# Fitting a minibinder to methionyl-tRNA formyltransferase

The binder covers a patch of bacterial methionyl-tRNA formyltransferase made of short helices and loops, where charged and polar side chains lie beside alanine, leucine, proline and tryptophan. The binder itself is a 63-residue chain with two helices. All structures and binding outcomes here are computed, not measured.

Target: MQPDTGVTYAPRLTSEDGRIDWTQNATTIDRQIRALTPWPGTFTTLEDGTVIKIGGGIPLPGNPIAQQPGTVVDDQLTVACATGCIRLTRLQRPGRGMMEADAFLRGQPLPVGTCLGSPAPDSTP

Starting binder: GEEEITEENFQQFRKNFLEILEEVARDLESNDEERRKQSKKDYKIFLERFEKIRNRFLAQQNQ

Structure prediction before any mutation:
């Protein structure tokens, strides 16, 4: 689905270009991160709306049992995708610099089961 | 605050994009049908994204 009138297009090239869609394959997401880093950047969101910029990831083979795309599946910030998983390696929260995942998790825990990129579950009416 | 595309940002983006395109092009020639299918999707996604940003950069140059 696409907006018909394009009310937000053209004047503002912003976060939409870097928004990670976890329903894509891990390989595609890894390529997106690498293509857009450091500029314009890629990001995801926490359930509370906090924007987290993503600066690096490592796609991993295999697909853990039936996890919803965007779900954190281990304690090393591995996130389920439509196919495969991606381990996020560099992240940035608002007001802070880009940092390694282990440092990021000390300031912002993201336990197993956390859902990233939590837009409305149904995309559009 | 990130609306204007600097020459430096665009050149870095262009370099990154070309590297990704080379990966995708190799997979388009894979003997693995699933890899070819995924690569066709990726090629379209990344090409459309590149053209959008390139066109915005060029439009900026004409201001």
């Amino acid at each position: 689905m696409q907006p018909d009138t394009g009310v937000t297009y053209a004047p503002r090239l912003t976060s939409e270009d870097g928004r990670i869609d976890w329903t894509q394959n891990a390989t595609t997401i890894d390529r997106q991160i690498r293509a857009l880093t450091p500029w314009p950047g890629t990001f995801t969101t926490l359930e509370d709306g906090t924007v987290i910029k993503i600066g690096g990831g490592i796609p991993l083979p295999g697909n853990p049992i039936a996890q919803q795309p965007g779900t954190v599946v281990d304690d090393q910030l591995t996130v389920a995708c439509a196919t495969g998983c991606i381990r996020l390696t560099r992240l940035q929260r608002p007001g802070r610099g880009m940092m390694e995942a282990d440092a990021f998790l000390r300031g912002q825990p993201l336990p197993v089961g956390t859902c990233l990129g939590s837009p409305a579950p149904d995309s559009t009416p | 605050g990130e609306e204007e595309i600097t020459e430096e940002n665009f050149q870095q983006f262009r370099k990154n994009f070309l590297e990704i395109l080379e990966e995708v092009a190799r997979d388009l020639e894979s003997n693995d049908e699933e890899r070819r299918k995924q690569s066709k999707k990726d090629y379209k996604i990344f090409l459309e994204r590149f053209e959008k940003i390139r066109n915005r950069f060029l439009a900026q140059q004409n201001q």

Each design makes substitutions in the reference, the best binder so far, and is compared with it.

1. What does changing lysine 41 to arginine do to binding? Prediction: it enhances binding. Lys41, on the second helix, has no steady contact, while arginine just reaches the target's Asn25. Its longer reach may help, though so light a contact explains little. This design becomes the reference.

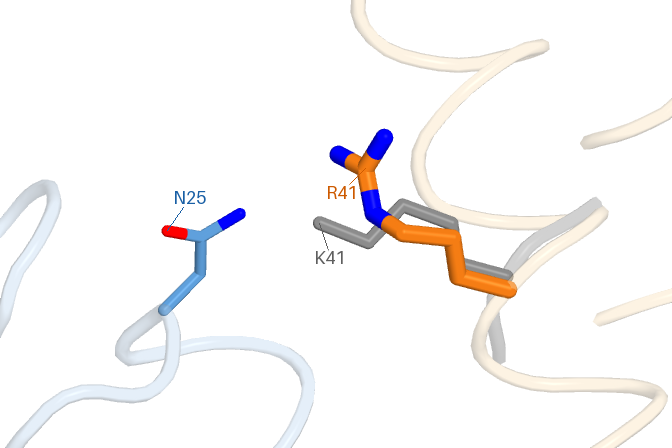
Lysine 41 to arginine beside the target's Asn25, with the old side chain gray, the new one orange and target residues blue. Throughout, dashed lines are the polar contacts of just the one model drawn; the text counts only contacts that most of the models share.

2. True or false: does isoleucine 20 to tryptophan weaken binding? Prediction: true, it binds far less well. Ile20, on the first helix, nestles against the target's Arg31, Arg34 and Ala35; tryptophan keeps only Arg31. The binder's Phe46 also trades the target's Ala35 for Thr28, suggesting that the bulky ring disturbs its neighbors.

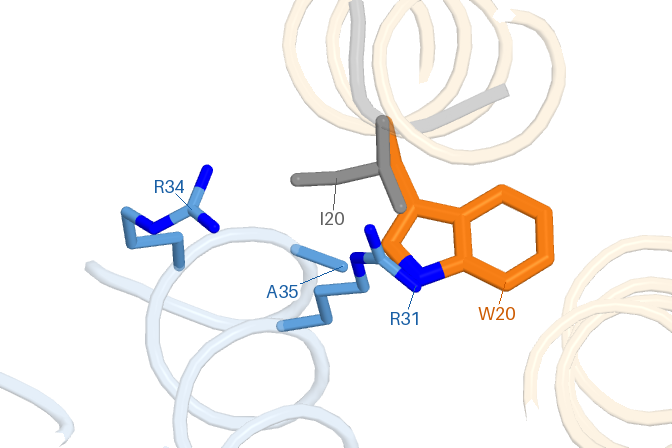
Isoleucine 20 to tryptophan, with the target's Arg31, Arg34 and Ala35.

3. With arginine 56 to tyrosine, is binding more or less avid? Prediction: less avid. Both side chains rest against the target's Leu13 from the second helix, but only arginine hydrogen-bonds to its backbone. Losing that bond probably accounts for the drop.

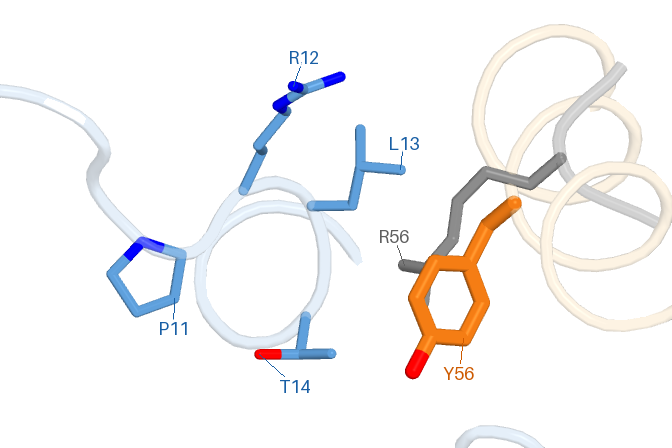
Arginine 56 to tyrosine near the target's Leu13.

4. What do isoleucine 20 to valine, valine 24 to isoleucine and arginine 49 to valine do together? Prediction: they enhance binding. Val20 keeps isoleucine's partners, and Ile24 still meets the target's Arg31. Position 49 switches from the target's Gln32 to Asp17, while the binder's Asn16 leaves the target's Ala35. A snugger fit is plausible, but no single substitution can take credit. All three enter the reference.

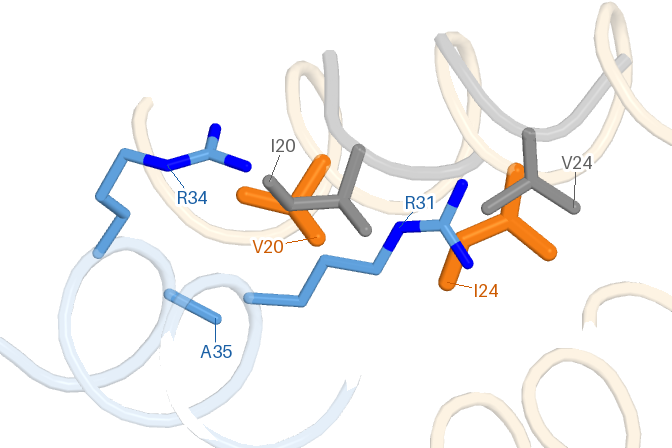
Isoleucine 20 to valine and valine 24 to isoleucine, with the target's Arg31, Arg34 and Ala35.

5. True or false: do asparagine 9 to threonine, glutamine 38 to serine, phenylalanine 46 to isoleucine and lysine 52 to glutamate weaken binding? Prediction: true, by a wide margin. Thr9 still meets the target's Trp39, but Ser38 loses hydrogen bonds to its Asn25 and Thr28. Ile46 keeps the target's Gln32 while losing Arg31 and Ala35. Glu52 replaces a salt bridge to the target's Asp17 with a like charge, probably repelling it.

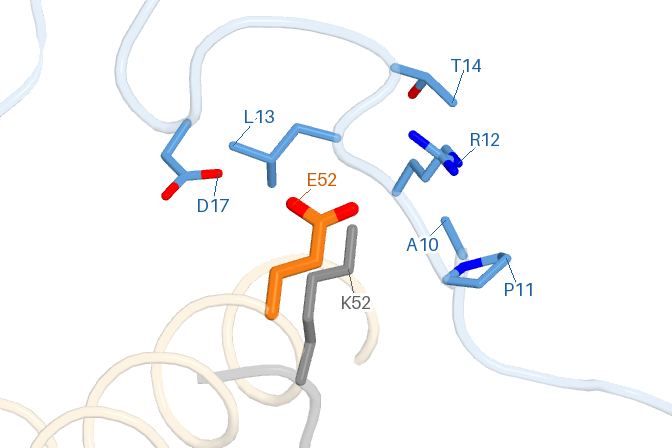
Lysine 52 to glutamate near the target's Asp17.

6. With phenylalanine 17 to asparagine, aspartate 42 to tyrosine and phenylalanine 46 to glutamine, is binding more or less avid? Prediction: far less avid. Asn17 exchanges nonpolar contact with the target's Ala35 and Leu36 for a hydrogen bond to the Ala35 backbone. Tyr42 gives up aspartate's bonds to the target's Thr28 and Arg31, Gln46 only grazes the surface, and the binder shifts. Any of these changes could contribute.

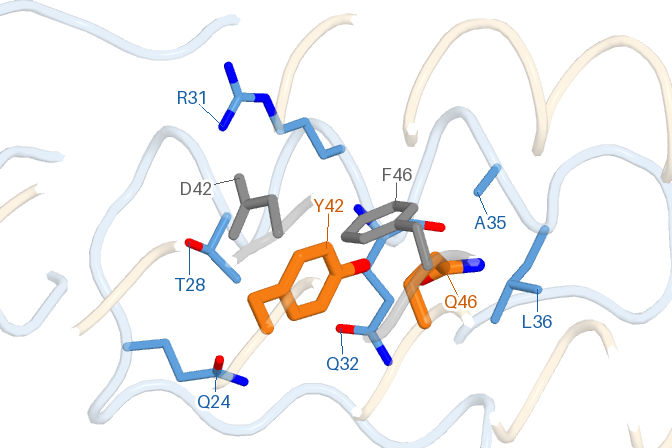
Aspartate 42 to tyrosine and phenylalanine 46 to glutamine, with the target's Thr28, Arg31, Ala35 and Leu36.

7. What does asparagine 16 to serine do to binding? Prediction: it leaves binding about the same. Serine preserves the hydrogen bond to the target's Thr37 backbone and adds one to that of Ala35. Either small polar side chain seems to suit this spot, and the reference keeps asparagine.

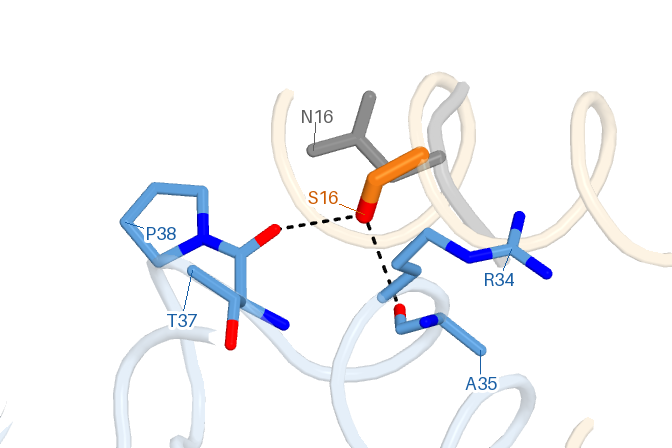
Asparagine 16 to serine beside the target's Ala35 and Thr37.

8. True or false: do phenylalanine 17 to isoleucine, alanine 25 to glutamate, glutamine 38 to asparagine and lysine 52 to arginine weaken binding? Prediction: false, it binds better. Ile17 keeps the target's Ala35 but not Leu36, position 25 still makes no steady contact, and Asn38 loses glutamine's hydrogen bonds. Arg52 maintains the salt bridge to the target's Asp17. The binder's Asn16, Phe46 and Ile53 gain contact with the target's Ala35, Thr28 and Pro40, respectively, which may outweigh the losses. All four substitutions carry forward.

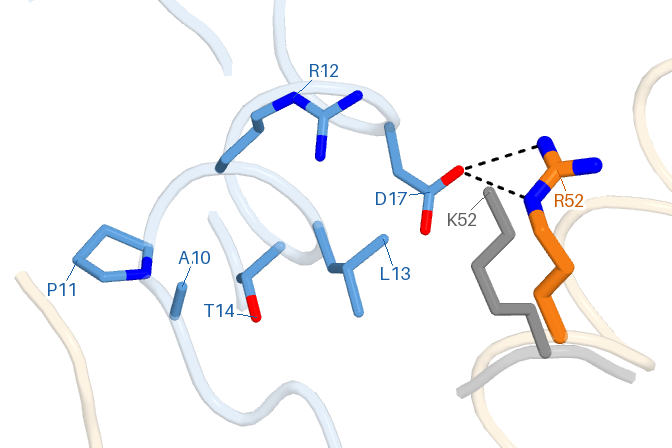
Lysine 52 to arginine near the target's Asp17.

9. With isoleucine 45 to arginine, phenylalanine 46 to methionine and glutamine 60 to arginine, is binding more or less avid? Prediction: less avid. Arg45 swaps a light touch on the target's Thr28 for a hydrogen bond to its Gln24, and position 60 stays out of contact. Met46 holds the target's Arg31 and Ala35 but loses Thr28 and Gln32, perhaps because a slender chain covers less than a ring.

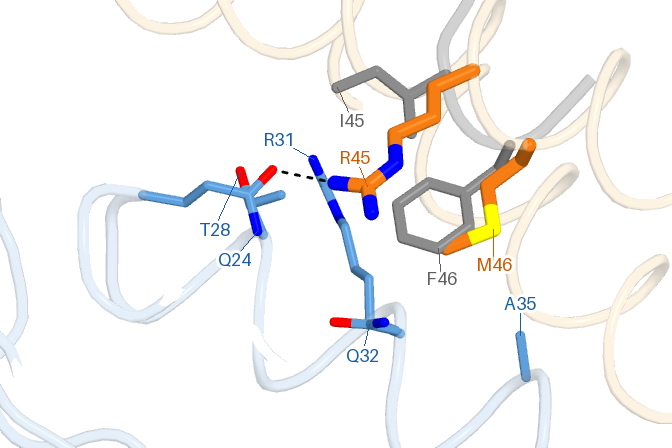
Phenylalanine 46 to methionine and isoleucine 45 to arginine, with the target's Gln24, Thr28, Arg31, Gln32 and Ala35.

10. What do glutamate 3 to glutamine, phenylalanine 46 to alanine and arginine 52 to threonine do together? Prediction: they greatly impair binding. Gln3 loses a faint contact with the target's Trp39, Ala46 loses all of phenylalanine's partners, and Thr52 meets the target's Leu13 instead of pairing with its Asp17. The binder shifts, probably for lack of both ring and salt bridge.

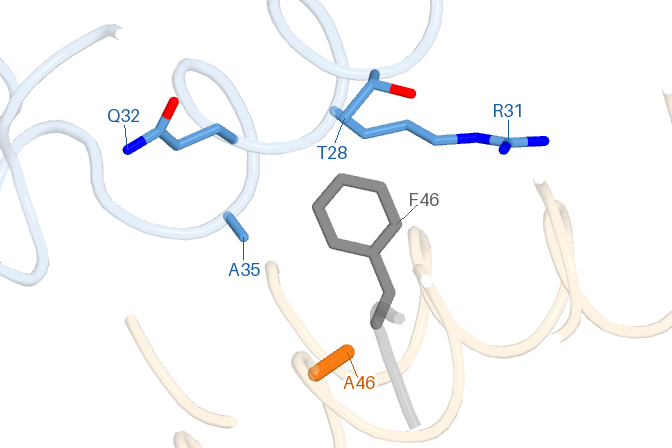
Phenylalanine 46 to alanine, with the target's Thr28, Arg31, Gln32 and Ala35.

11. True or false: does glutamate 2 to lysine weaken binding? Prediction: false, it binds about as well. Glu2, in the opening loop, merely brushes the target's Pro11, and lysine makes no steady contact. Charge appears to matter little here, and the reference stands.

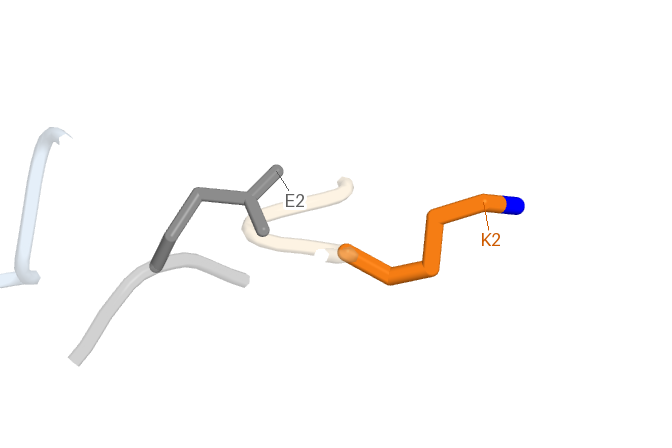
Glutamate 2 to lysine, with the old binder laid onto the new pose and no target residue close enough to draw.

12. With isoleucine 17 to alanine, valine 20 to tryptophan and phenylalanine 46 to leucine, is binding more or less avid? Prediction: far less avid. Ala17 and Leu46 lose steady contact, while Trp20 trades the target's Arg34 for Gln32. The binder shifts, and its Glu23 loses a salt bridge to the target's Arg34. Bulk at position 20 apparently cannot replace what is removed nearby.

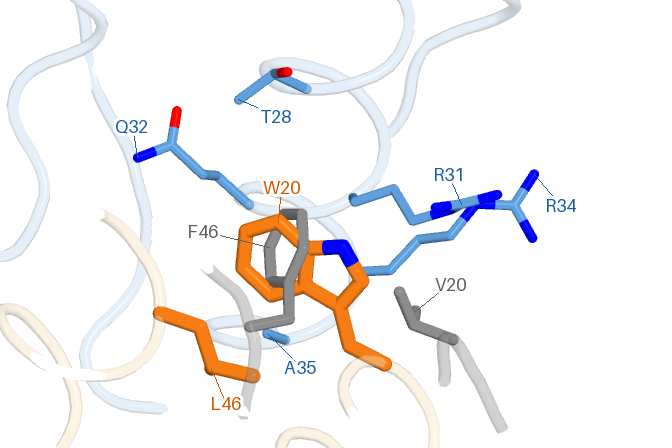
Valine 20 to tryptophan and phenylalanine 46 to leucine, with the target's Arg31, Gln32, Arg34 and Ala35.

13. What does alanine 59 to lysine do to binding? Prediction: it leaves binding essentially unchanged. Neither side chain, late in the second helix, makes steady contact with the target. The reference keeps alanine.

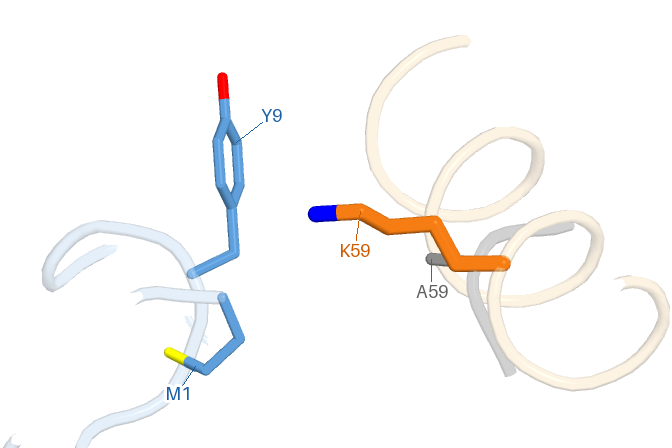
Alanine 59 to lysine, with the target's Met1 and Tyr9.

14. True or false: do valine 20 to lysine, asparagine 38 to glutamate and phenylalanine 46 to leucine weaken binding? Prediction: true, it binds much less well. Lys20 and Leu46 both lose the target's Arg31, and Leu46 loses its Thr28 too. Lysine also brings positive charge to an arginine-rich patch, which may be unfavorable. Glu38's new hydrogen bond to the target's Thr27 does not rescue the design.

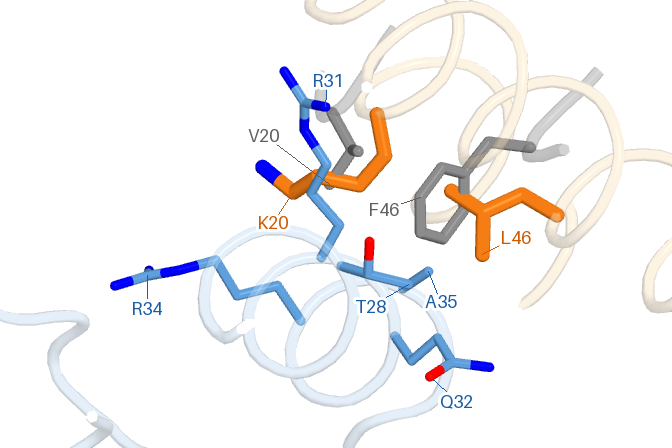
Phenylalanine 46 to leucine and valine 20 to lysine, with the target's Thr28, Arg31, Arg34 and Ala35.

15. With phenylalanine 13 to valine, isoleucine 17 to phenylalanine and serine 39 to isoleucine, is binding more or less avid? Prediction: less avid. Val13 keeps the target's Trp39 but loses Leu36, which Phe17 picks up. Ile39 drops serine's light contact with the target's Arg31. The binder's Asp42 loses its salt bridge and Val20 leaves the target's Arg34, so the cost may be spread across the interface.

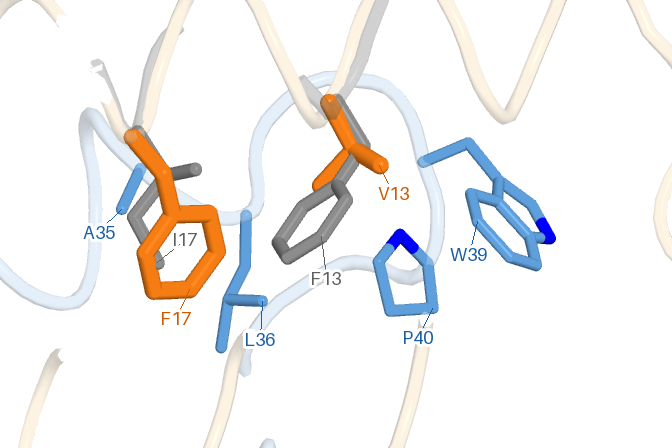
Phenylalanine 13 to valine and isoleucine 17 to phenylalanine, with the target's Ala35, Leu36 and Trp39.

16. What do glutamate 23 to aspartate, aspartate 42 to isoleucine and valine 49 to isoleucine do together? Prediction: they impair binding. Position 23's salt bridge moves from the target's Arg34 to Arg31, while Ile49 stays against its Asp17. Nonpolar Ile42 cannot reproduce aspartate's bonds to the target's Thr28 and Arg31, a likely cause, though untested alone.

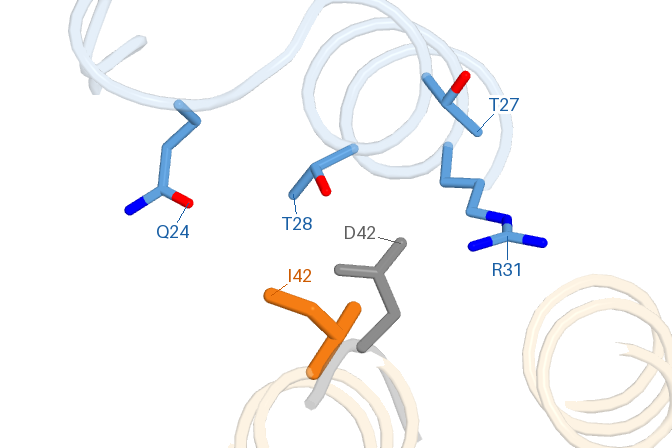
Aspartate 42 to isoleucine, with the target's Thr28 and Arg31.

The best overall is design 8, which includes the substitutions from designs 1 and 4. It is predicted to bind far better than the starting binder, with a confidently modelled interface.

Final binder: GEEEITEENFQQFRKNILEVLEEIERDLESNDEERRKNSKRDYKIFLEVFERIRNRFLAQQNQ

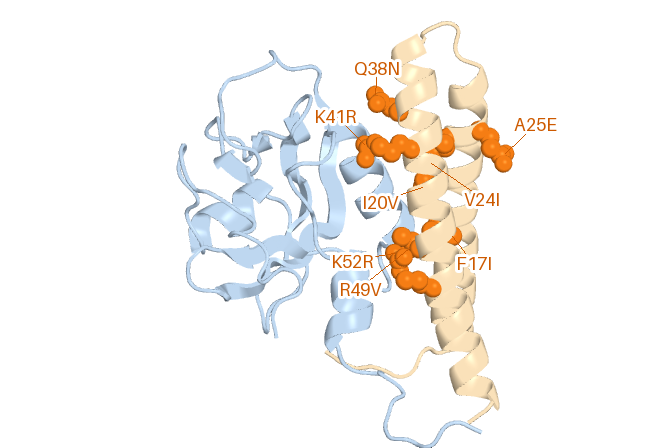
The final complex, with the target pale blue, the binder pale orange and side chains that differ from the start as orange spheres.

The predictions favor a nonpolar center over the target's Arg31 to Ala35 stretch: phenylalanine at binder position 46, with compact, branched side chains at 17, 20 and 24. Every design replacing Phe46 fares worse, although each carries other substitutions too. Alongside, the binder's Phe13 and Ile53 cover the target's Trp39.

Around that center, the models favor complementary charges: acids at binder positions 23, 27 and 42 for the target's Arg31 and Arg34, and a positive side chain at 52 for its Asp17. They also favor arginine at 41, arginine at 56 against the target's Leu13, and a small polar residue at 16 for its Thr37 backbone. Positions 2 and 59 tolerate lysine. The predictions argue against tryptophan at 20 and tyrosine at 56 and, less directly, against lysine at 20, shrinking the side chain at 46, or removing the charges at 42 and 52.